Client: My target is a bZIP domain-containing protein from Amygdaloideae, and the site runs along a helical stretch near its C-terminus.

Target: MADSTPPKNHSASSITSMKKNPPAVLADMARHDPKRAKRIMTNRRSAMKAKQRKKMYVSALEYNLERLYCEAAALSARLNLWMTDALYIHADNKRLRQCLHHIVQQIRLQDTLMDETQKEIQDLKRIVWSHKTSKN

Starting binder: MLSDEEIRELERIIEKYEKALKELSEVRDGLERAVEALLKVGLVNPEDYVRAYEIIAEENEREIEELRESIRRVRRIVEEALRR

Here is the predicted structure of the unmutated complex.
Amino acid sequence: MADSTPPKNHSASSITSMKKNPPAVLADMARHDPKRAKRIMTNRRSAMKAKQRKKMYVSALEYNLERLYCEAAALSARLNLWMTDALYIHADNKRLRQCLHHIVQQIRLQDTLMDETQKEIQDLKRIVWSHKTSKN
Amino acid sequence: MLSDEEIRELERIIEKYEKALKELSEVRDGLERAVEALLKVGLVNPEDYVRAYEIIAEENEREIEELRESIRRVRRIVEEALRR
């Protein structure tokens, strides 16, 4: 309740009272009609207090807005740094994935070499078996 | 001409070649599974794993080539012995 309602504005009443009843007139009125003078001074004081409360409220809003703006700017700067780090990490991961794909190609070469090695082993077995059986 | 003793020794050598090739094939199979696992996962700090697997792949390929060379030498020896 207290913070979302602006302070009541009595500044117009206080300024208007000064234009109608400048200090010299009020001093004279206090000698001749003290009740009226007191009422005007009380109303003037209330208007000045309301004006001060409104000024303080606007100043607090301005301070809070500036603080939030500075916080948003700081967060934006941090986000930009994090995005730059993410791009670097992404590029490095891409390079490592390319290295892994090269290793896969080396594995496929090994498959070819192993197939040829198996054939060479079978050829040797065939030669030895042929001579073993021809001796008998 | 090859003696019965020479034939038995060649059979033992062939058996050793088959065992060696099987062991190298098992290393190759393990390497493939490890590399595929790394490719599926967005890894944090995968550099050491990639380097290790590069070394293993290179060593395994070198051992296969050495095995092939040994088999070819034995084959030449057998072929020369058969020509008298």
């Amino acid at each position: 309740m207290a913070d979302s309602t602006p302070p009541k504005n009595h500044s117009a009443s206080s300024i208007t009272s000064m234009k109608k009843n400048p200090p010299a007139v009020l001093a004279d009125m206090a000698r001749h009609d003290p009740k009226r003078a007191k009422r005007i001074m009380t109303n003037r004081r209330s208007a000045m207090k309301a004006k001060q409360r409104k000024k303080m409220y606007v100043s607090a809003l301005e301070y809070n807005l500036e603080r939030l703006y500075c916080e948003a700017a700081a967060l934006s700067a941090r986000l930009n740094l994090w995005m730059t780090d993410a791009l670097y990490i992404h590029a490095d991961n891409k390079r490592l994935r390319q290295c892994l794909h090269h290793i896969v190609q080396q594995i496929r070469l090994q498959d070819t070499l192993m197939d040829e090695t198996q054939k060479e082993i079978q050829d040797l077995k065939r030669i030895v078996w042929s001579h073993k059986t021809s001796k008998n | 001409m090859l003696s019965d003793e020479e034939i038995r020794e060649l059979e033992r050598i062939i058996e050793k070649y088959e065992k060696a090739l099987k062991e190298l094939s098992e290393v190759r199979d393990g390497l493939e599974r490890a590399v595929e696992a790394l490719l599926k996962v967005g890894l944090v700090n995968p550099e050491d794993y990639v380097r290790a697997y590069e070394i293993i792949a290179e060593e395994n390929e070198r051992e296969i080539e050495e095995l092939r060379e040994s088999i070819r030498r034995v084959r030449r020896i057998v072929e020369e012995a058969l020509r008298r």

Consultant: The structures and outcomes here are computed from models of the interface, not measured. Your two-helix minibinder has 84 residues, and every residue we discuss with a higher number belongs to the target; the rest are the binder's. Each trial is compared with the reference, the best design so far.

Client: What about asparagine in place of Val41, which grazes target Arg97 from helix 1?

Consultant: Predicted affinity increases, so this becomes the reference. Asn41 has no lasting target contact, but Leu43 now meets Asn93 and Arg75 meets Ile127, suggesting an indirect effect.

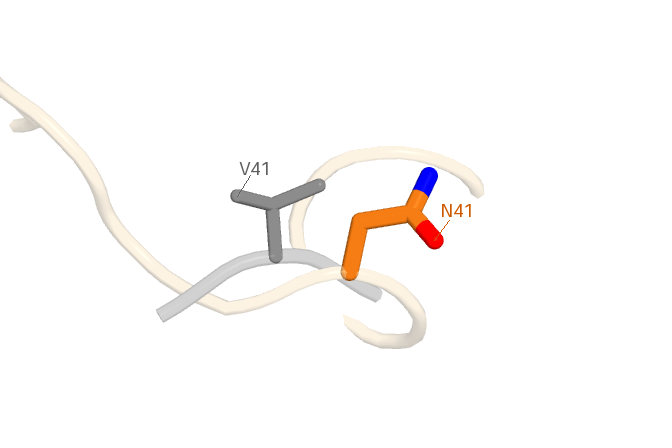
Asparagine (orange) in place of Val41 (gray), with no target residue (blue in other close-ups) near enough to draw. Here and below, any dashes link polar atoms that lie close in one sampled model; some don't hold up in repeat predictions, and the text doesn't count them.

Client: And arginine in place of Ser25, with valine in place of Ala57 on helix 2? Ser25 brushes Met114, and Ala57's backbone hydrogen-bonds to Gln110.

Consultant: The pair is expected to enhance affinity and is kept. Arg25 lies against Met114, bonds to its backbone and forms a salt bridge with Asp115. Val57 retains the backbone bond and adds packing against Gln106. Either replacement could be responsible.

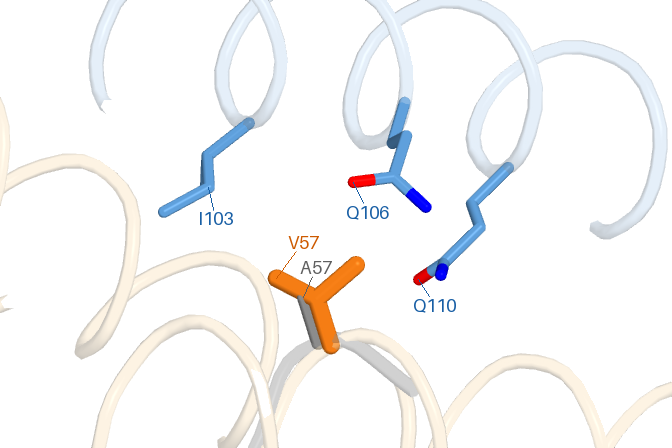
Valine in place of Ala57, with target Ile103, Gln106 and Gln110.

Client: Glu11 forms a salt bridge with Lys132, and Glu65 skims Leu113. Suppose we put glutamine in place of Glu11 and isoleucine in place of Glu65?

Consultant: Predicted affinity hardly moves, and the reference stands. Gln11 trades the bridge for contact with Trp129, perhaps an even exchange, while Ile65 remains peripheral.

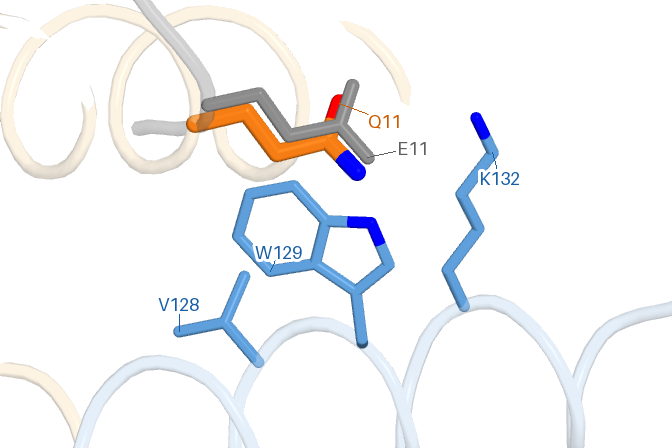
Glutamine in place of Glu11, with target Val128, Trp129 and Lys132.

Client: How about glycine in place of Leu43, a loop residue against Asn93 and Arg97, and isoleucine in place of Leu82, which rests on His131?

Consultant: That is computed to be favorable, and both carry forward. Ile82 still meets His131, whereas Gly43 gives up its contacts. Glycine might let the loop relax, but the contacts offer no clear explanation.

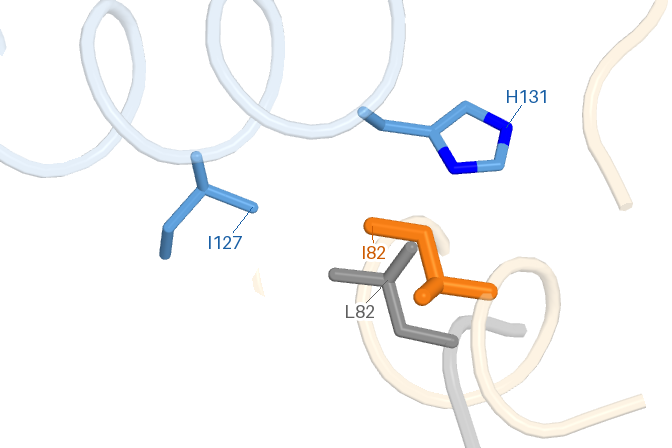
Isoleucine in place of Leu82, with target Ile127 and His131.

Client: Consider isoleucine in place of Tyr17, tyrosine in place of both Leu21 and Arg75, and aspartate in place of Glu79. Tyr17 covers Ile121 and Leu124, and Leu21 sits among Met114, Thr117, Gln118 and Ile121. Arg75 pairs with Asp123 and touches Leu124 and Ile127, which Glu79 just reaches.

Consultant: This is predicted to be severely damaging and is dropped. The modelled complex is too uncertain for new contacts to be read. Tyrosine may crowd Leu21's niche, and it cannot preserve Arg75's salt bridge, but no single replacement can be blamed.

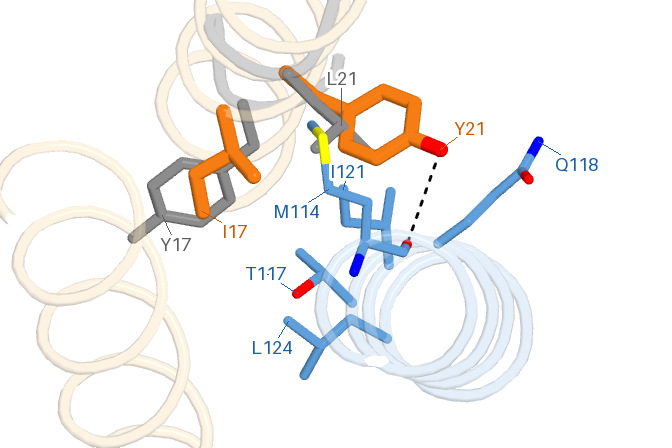
Tyrosine in place of Leu21 and isoleucine in place of Tyr17, with target Met114, Thr117, Gln118, Ile121 and Leu124.

Client: What of glycine in place of Ala34, proline in place of Val44, phenylalanine in place of Tyr53 and leucine in place of Ile64? The first two lack lasting target contacts, Tyr53 grazes Leu100 and Ile103, and Ile64 meets Gln110, Leu113 and Met114.

Consultant: Predicted affinity increases, and all four join the reference. Phe53 settles against Leu100, and Leu64 keeps the same partners. Arg68 engages Leu113 but loses its bridge to Glu120. A better hydrophobic fit is plausible, though the credit cannot be divided.

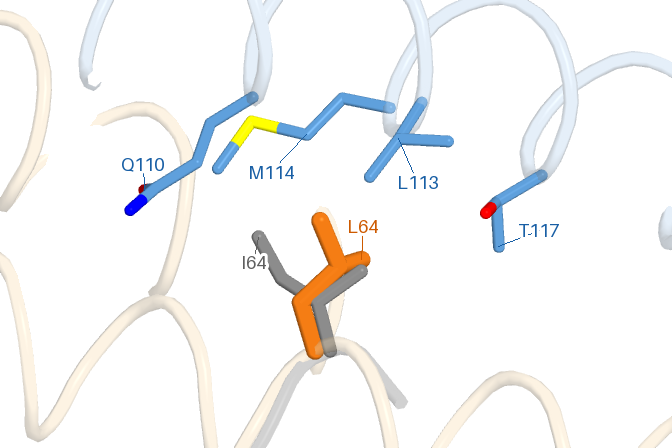
Leucine in place of Ile64, with target Gln110, Leu113, Met114 and Thr117.

Client: And phenylalanine in place of Tyr17, now against Ile121, with glutamine in place of Glu54, against Ile103?

Consultant: The pair is predicted to be tolerated, without gain, so it is not kept. Both contacts persist, and Phe17 adds Leu124. Neither the hydroxyl nor the charge seems essential.

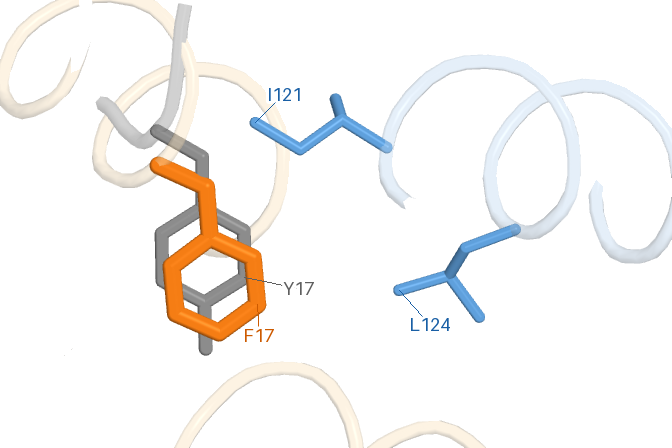
Phenylalanine in place of Tyr17, with target Ile121 and Leu124.

Client: Arg28 on helix 1 lies along Ile107 and forms a salt bridge with Asp111. What does histidine in its place do?

Consultant: Computed affinity stays level, so arginine remains. His28 touches Ile107, Asp111 and Met114 and hydrogen-bonds to Ile107's backbone, which may offset the lost bridge.

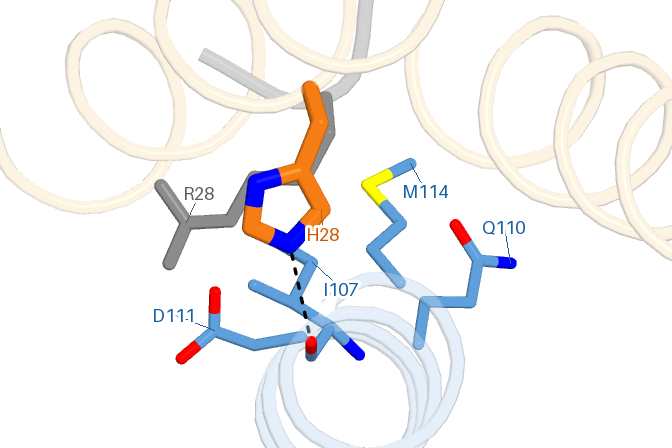
Histidine in place of Arg28, with target Ile107, Gln110, Asp111 and Met114.

Client: What about alanine in place of Ser3 and arginine in place of Leu39? Ser3 skims Lys135, while Leu39 contacts Leu100 and His101 and bonds through its backbone to Arg97.

Consultant: The trial is predicted to be neutral, and neither is adopted. Ala3 still skims Lys135, and Arg39 only brushes Leu100 and Val104, so this end of helix 1 appears forgiving.

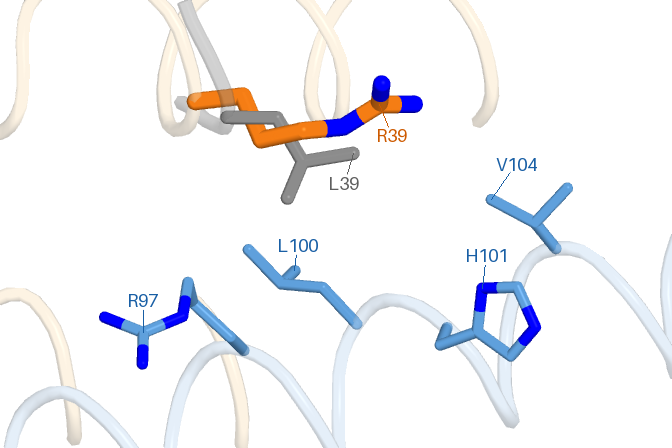
Arginine in place of Leu39, with target Arg97, Leu100, His101 and Val104.

Client: Then valine in place of Leu10, which rests on Val128, and threonine in place of Val35, which rests on Leu100?

Consultant: Little change in affinity is expected, and the reference holds. The shorter Val10 scarcely reaches Val128. Thr35, shaped much like valine, keeps Leu100 and adds Ile103, possibly compensating.

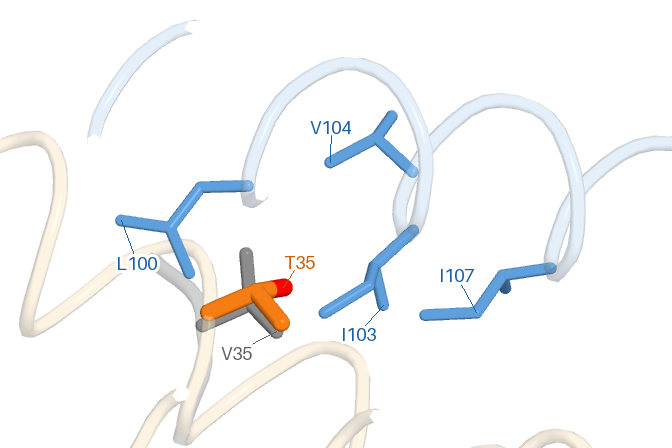
Threonine in place of Val35, with target Leu100, Ile103, Val104 and Ile107.

Client: How do alanine in place of Gly30 and asparagine in place of Glu63 fare? Neither original consistently touches the target.

Consultant: Together they are predicted to be advantageous, and both are kept. The new residues also stay off the interface, so contacts do not explain it. Alanine favors helices more than glycine does and may steady helix 1.

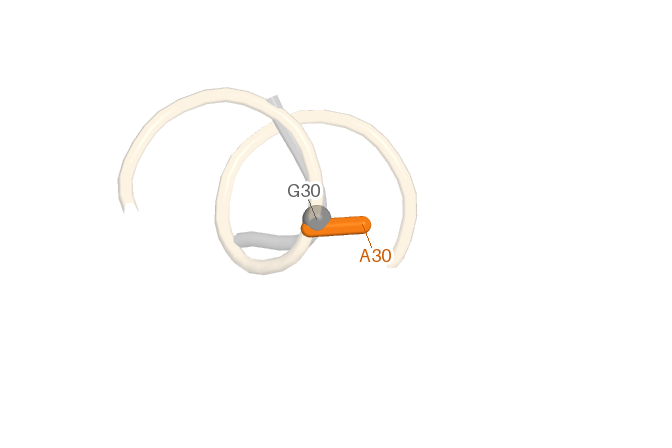
Alanine in place of Gly30, with no target residue near enough to draw.

Client: Take serine in place of Arg28, the partner of Ile107 and Asp111, with methionine in place of Glu65, now clear of the target.

Consultant: Predicted affinity is much the same, so neither carries forward. Ser28 hydrogen-bonds to Asp111, and Met65 grazes Leu113. Again, a hydrogen bond may stand in for this salt bridge.

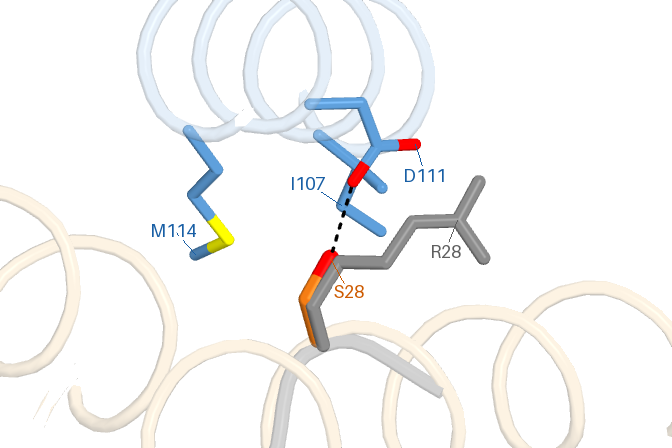
Serine in place of Arg28, old binder overlaid on the new pose, with target Ile107, Asp111 and Met114.

Client: And serine in place of Asp29, which is off the interface, with valine in place of Ile71, which meets Glu120 and Ile121?

Consultant: They are computed to be neutral and are set aside. Val71 keeps both partners, so a smaller branched side chain apparently suffices, although some packing is lost elsewhere.

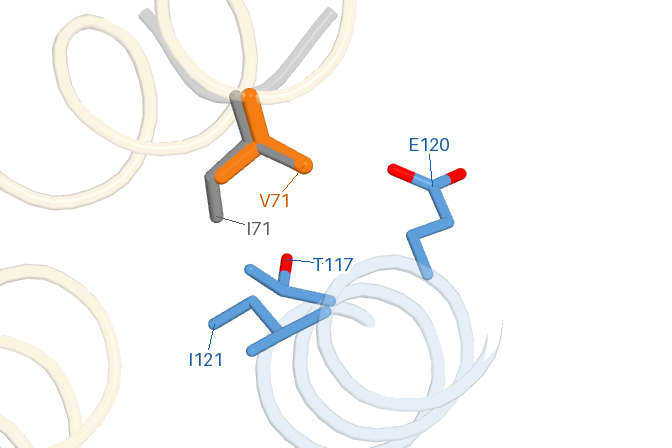
Valine in place of Ile71, with target Thr117, Glu120 and Ile121.

Client: What about glutamate in place of Leu21 and threonine in place of Leu64? Both leucines touch Met114. Leu21 also meets Thr117, Gln118 and Ile121, and Leu64 meets Gln110 and Leu113.

Consultant: Predicted affinity decreases, so the leucines stay. Glu21 retains only Ile121, and Thr64 only Leu113. Polar side chains probably suit the greasy surface around Met114 poorly, though the two effects are not separated.

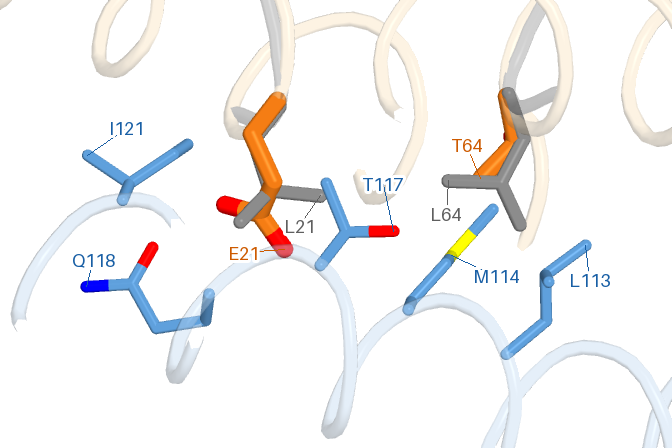
Glutamate in place of Leu21 and threonine in place of Leu64, old binder overlaid, with target Leu113, Met114, Thr117, Gln118 and Ile121.

Client: Suppose valine in place of Ile71, beside Glu120 and Ile121, comes with valine in place of Arg25, which engages Met114 and Asp115?

Consultant: No real shift in affinity is predicted, and the reference is unchanged. Val71 holds its contacts, while Val25 merely brushes Met114. Arg25's bridge thus looks dispensable, hinting that Val57 mattered in their earlier joint gain.

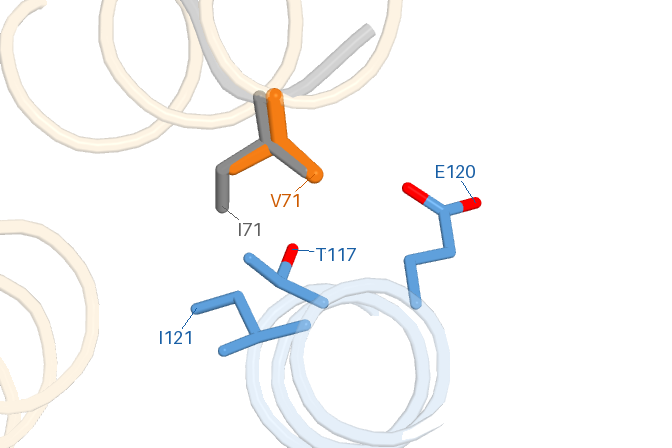
Valine in place of Ile71, with target Thr117, Glu120 and Ile121.

Client: And leucine in place of Met1, which leans on His131?

Consultant: It is predicted to be tolerated but no better, so methionine stays. Leu1 makes only glancing contact with His131, suggesting that this terminal packing contributes little.

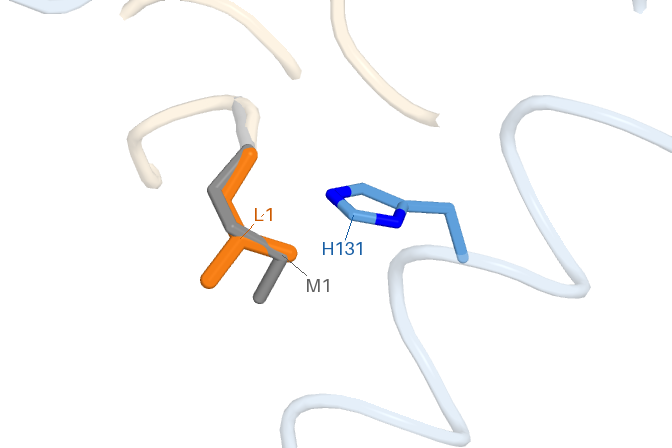
Leucine in place of Met1, old binder overlaid, with target His131.

Client: What of glutamine in place of Leu24 and proline in place of Glu32? These helix 1 residues lightly touch Met114 and Ile107, respectively.

Consultant: The pair is expected to reduce affinity and is discarded. Gln24 grazes Met114, and Pro32 grazes Val104 and Ile107. The binder shifts, parting Ile14 from Val128 and Arg25 from Met114. Proline lacks the backbone hydrogen a helix needs and may distort it, though Gln24 could contribute.

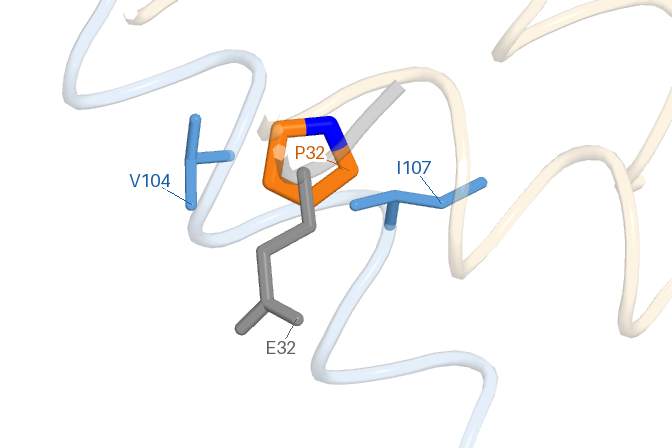
Proline in place of Glu32, with target Val104 and Ile107.

Client: Which design comes out best?

Consultant: The reference that gains Ala30 and Asn63, on top of Arg25, Gly34, Asn41, Gly43, Pro44, Phe53, Val57, Leu64 and Ile82. Its predicted affinity is far above the starting binder's, and its interface is modelled with confidence.

Best design: MLSDEEIRELERIIEKYEKALKELREVRDALERGVEALLKNGGPNPEDYVRAFEIIVEENERNLEELRESIRRVRRIVEEAIRR

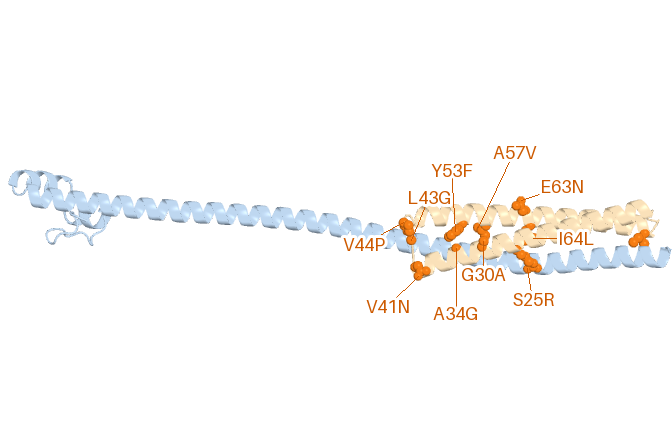
The whole final complex, target pale blue and binder pale orange, with changed side chains as orange spheres.

Client: So what does this target want from a binder?

Consultant: The predictions favor a long hydrophobic face built from both helices. Binder Leu21 and Leu64 flank target Met114, an aromatic ring at 17 and a branched aliphatic residue at 71 cover Ile121, and Phe53 and Val57 meet Leu100 and Ile103.

Complementary charges border that face, with binder Arg72 and Arg75 opposite target Glu120 and Asp123, although the bridges from positions 11, 25 and 28 appear negotiable. Residues off the interface also deserve attention, since some predicted gains arise there. The models argue against making 21 and 64 polar together, reshaping 17, 21, 75 and 79 at once, and, probably, putting proline within helix 1.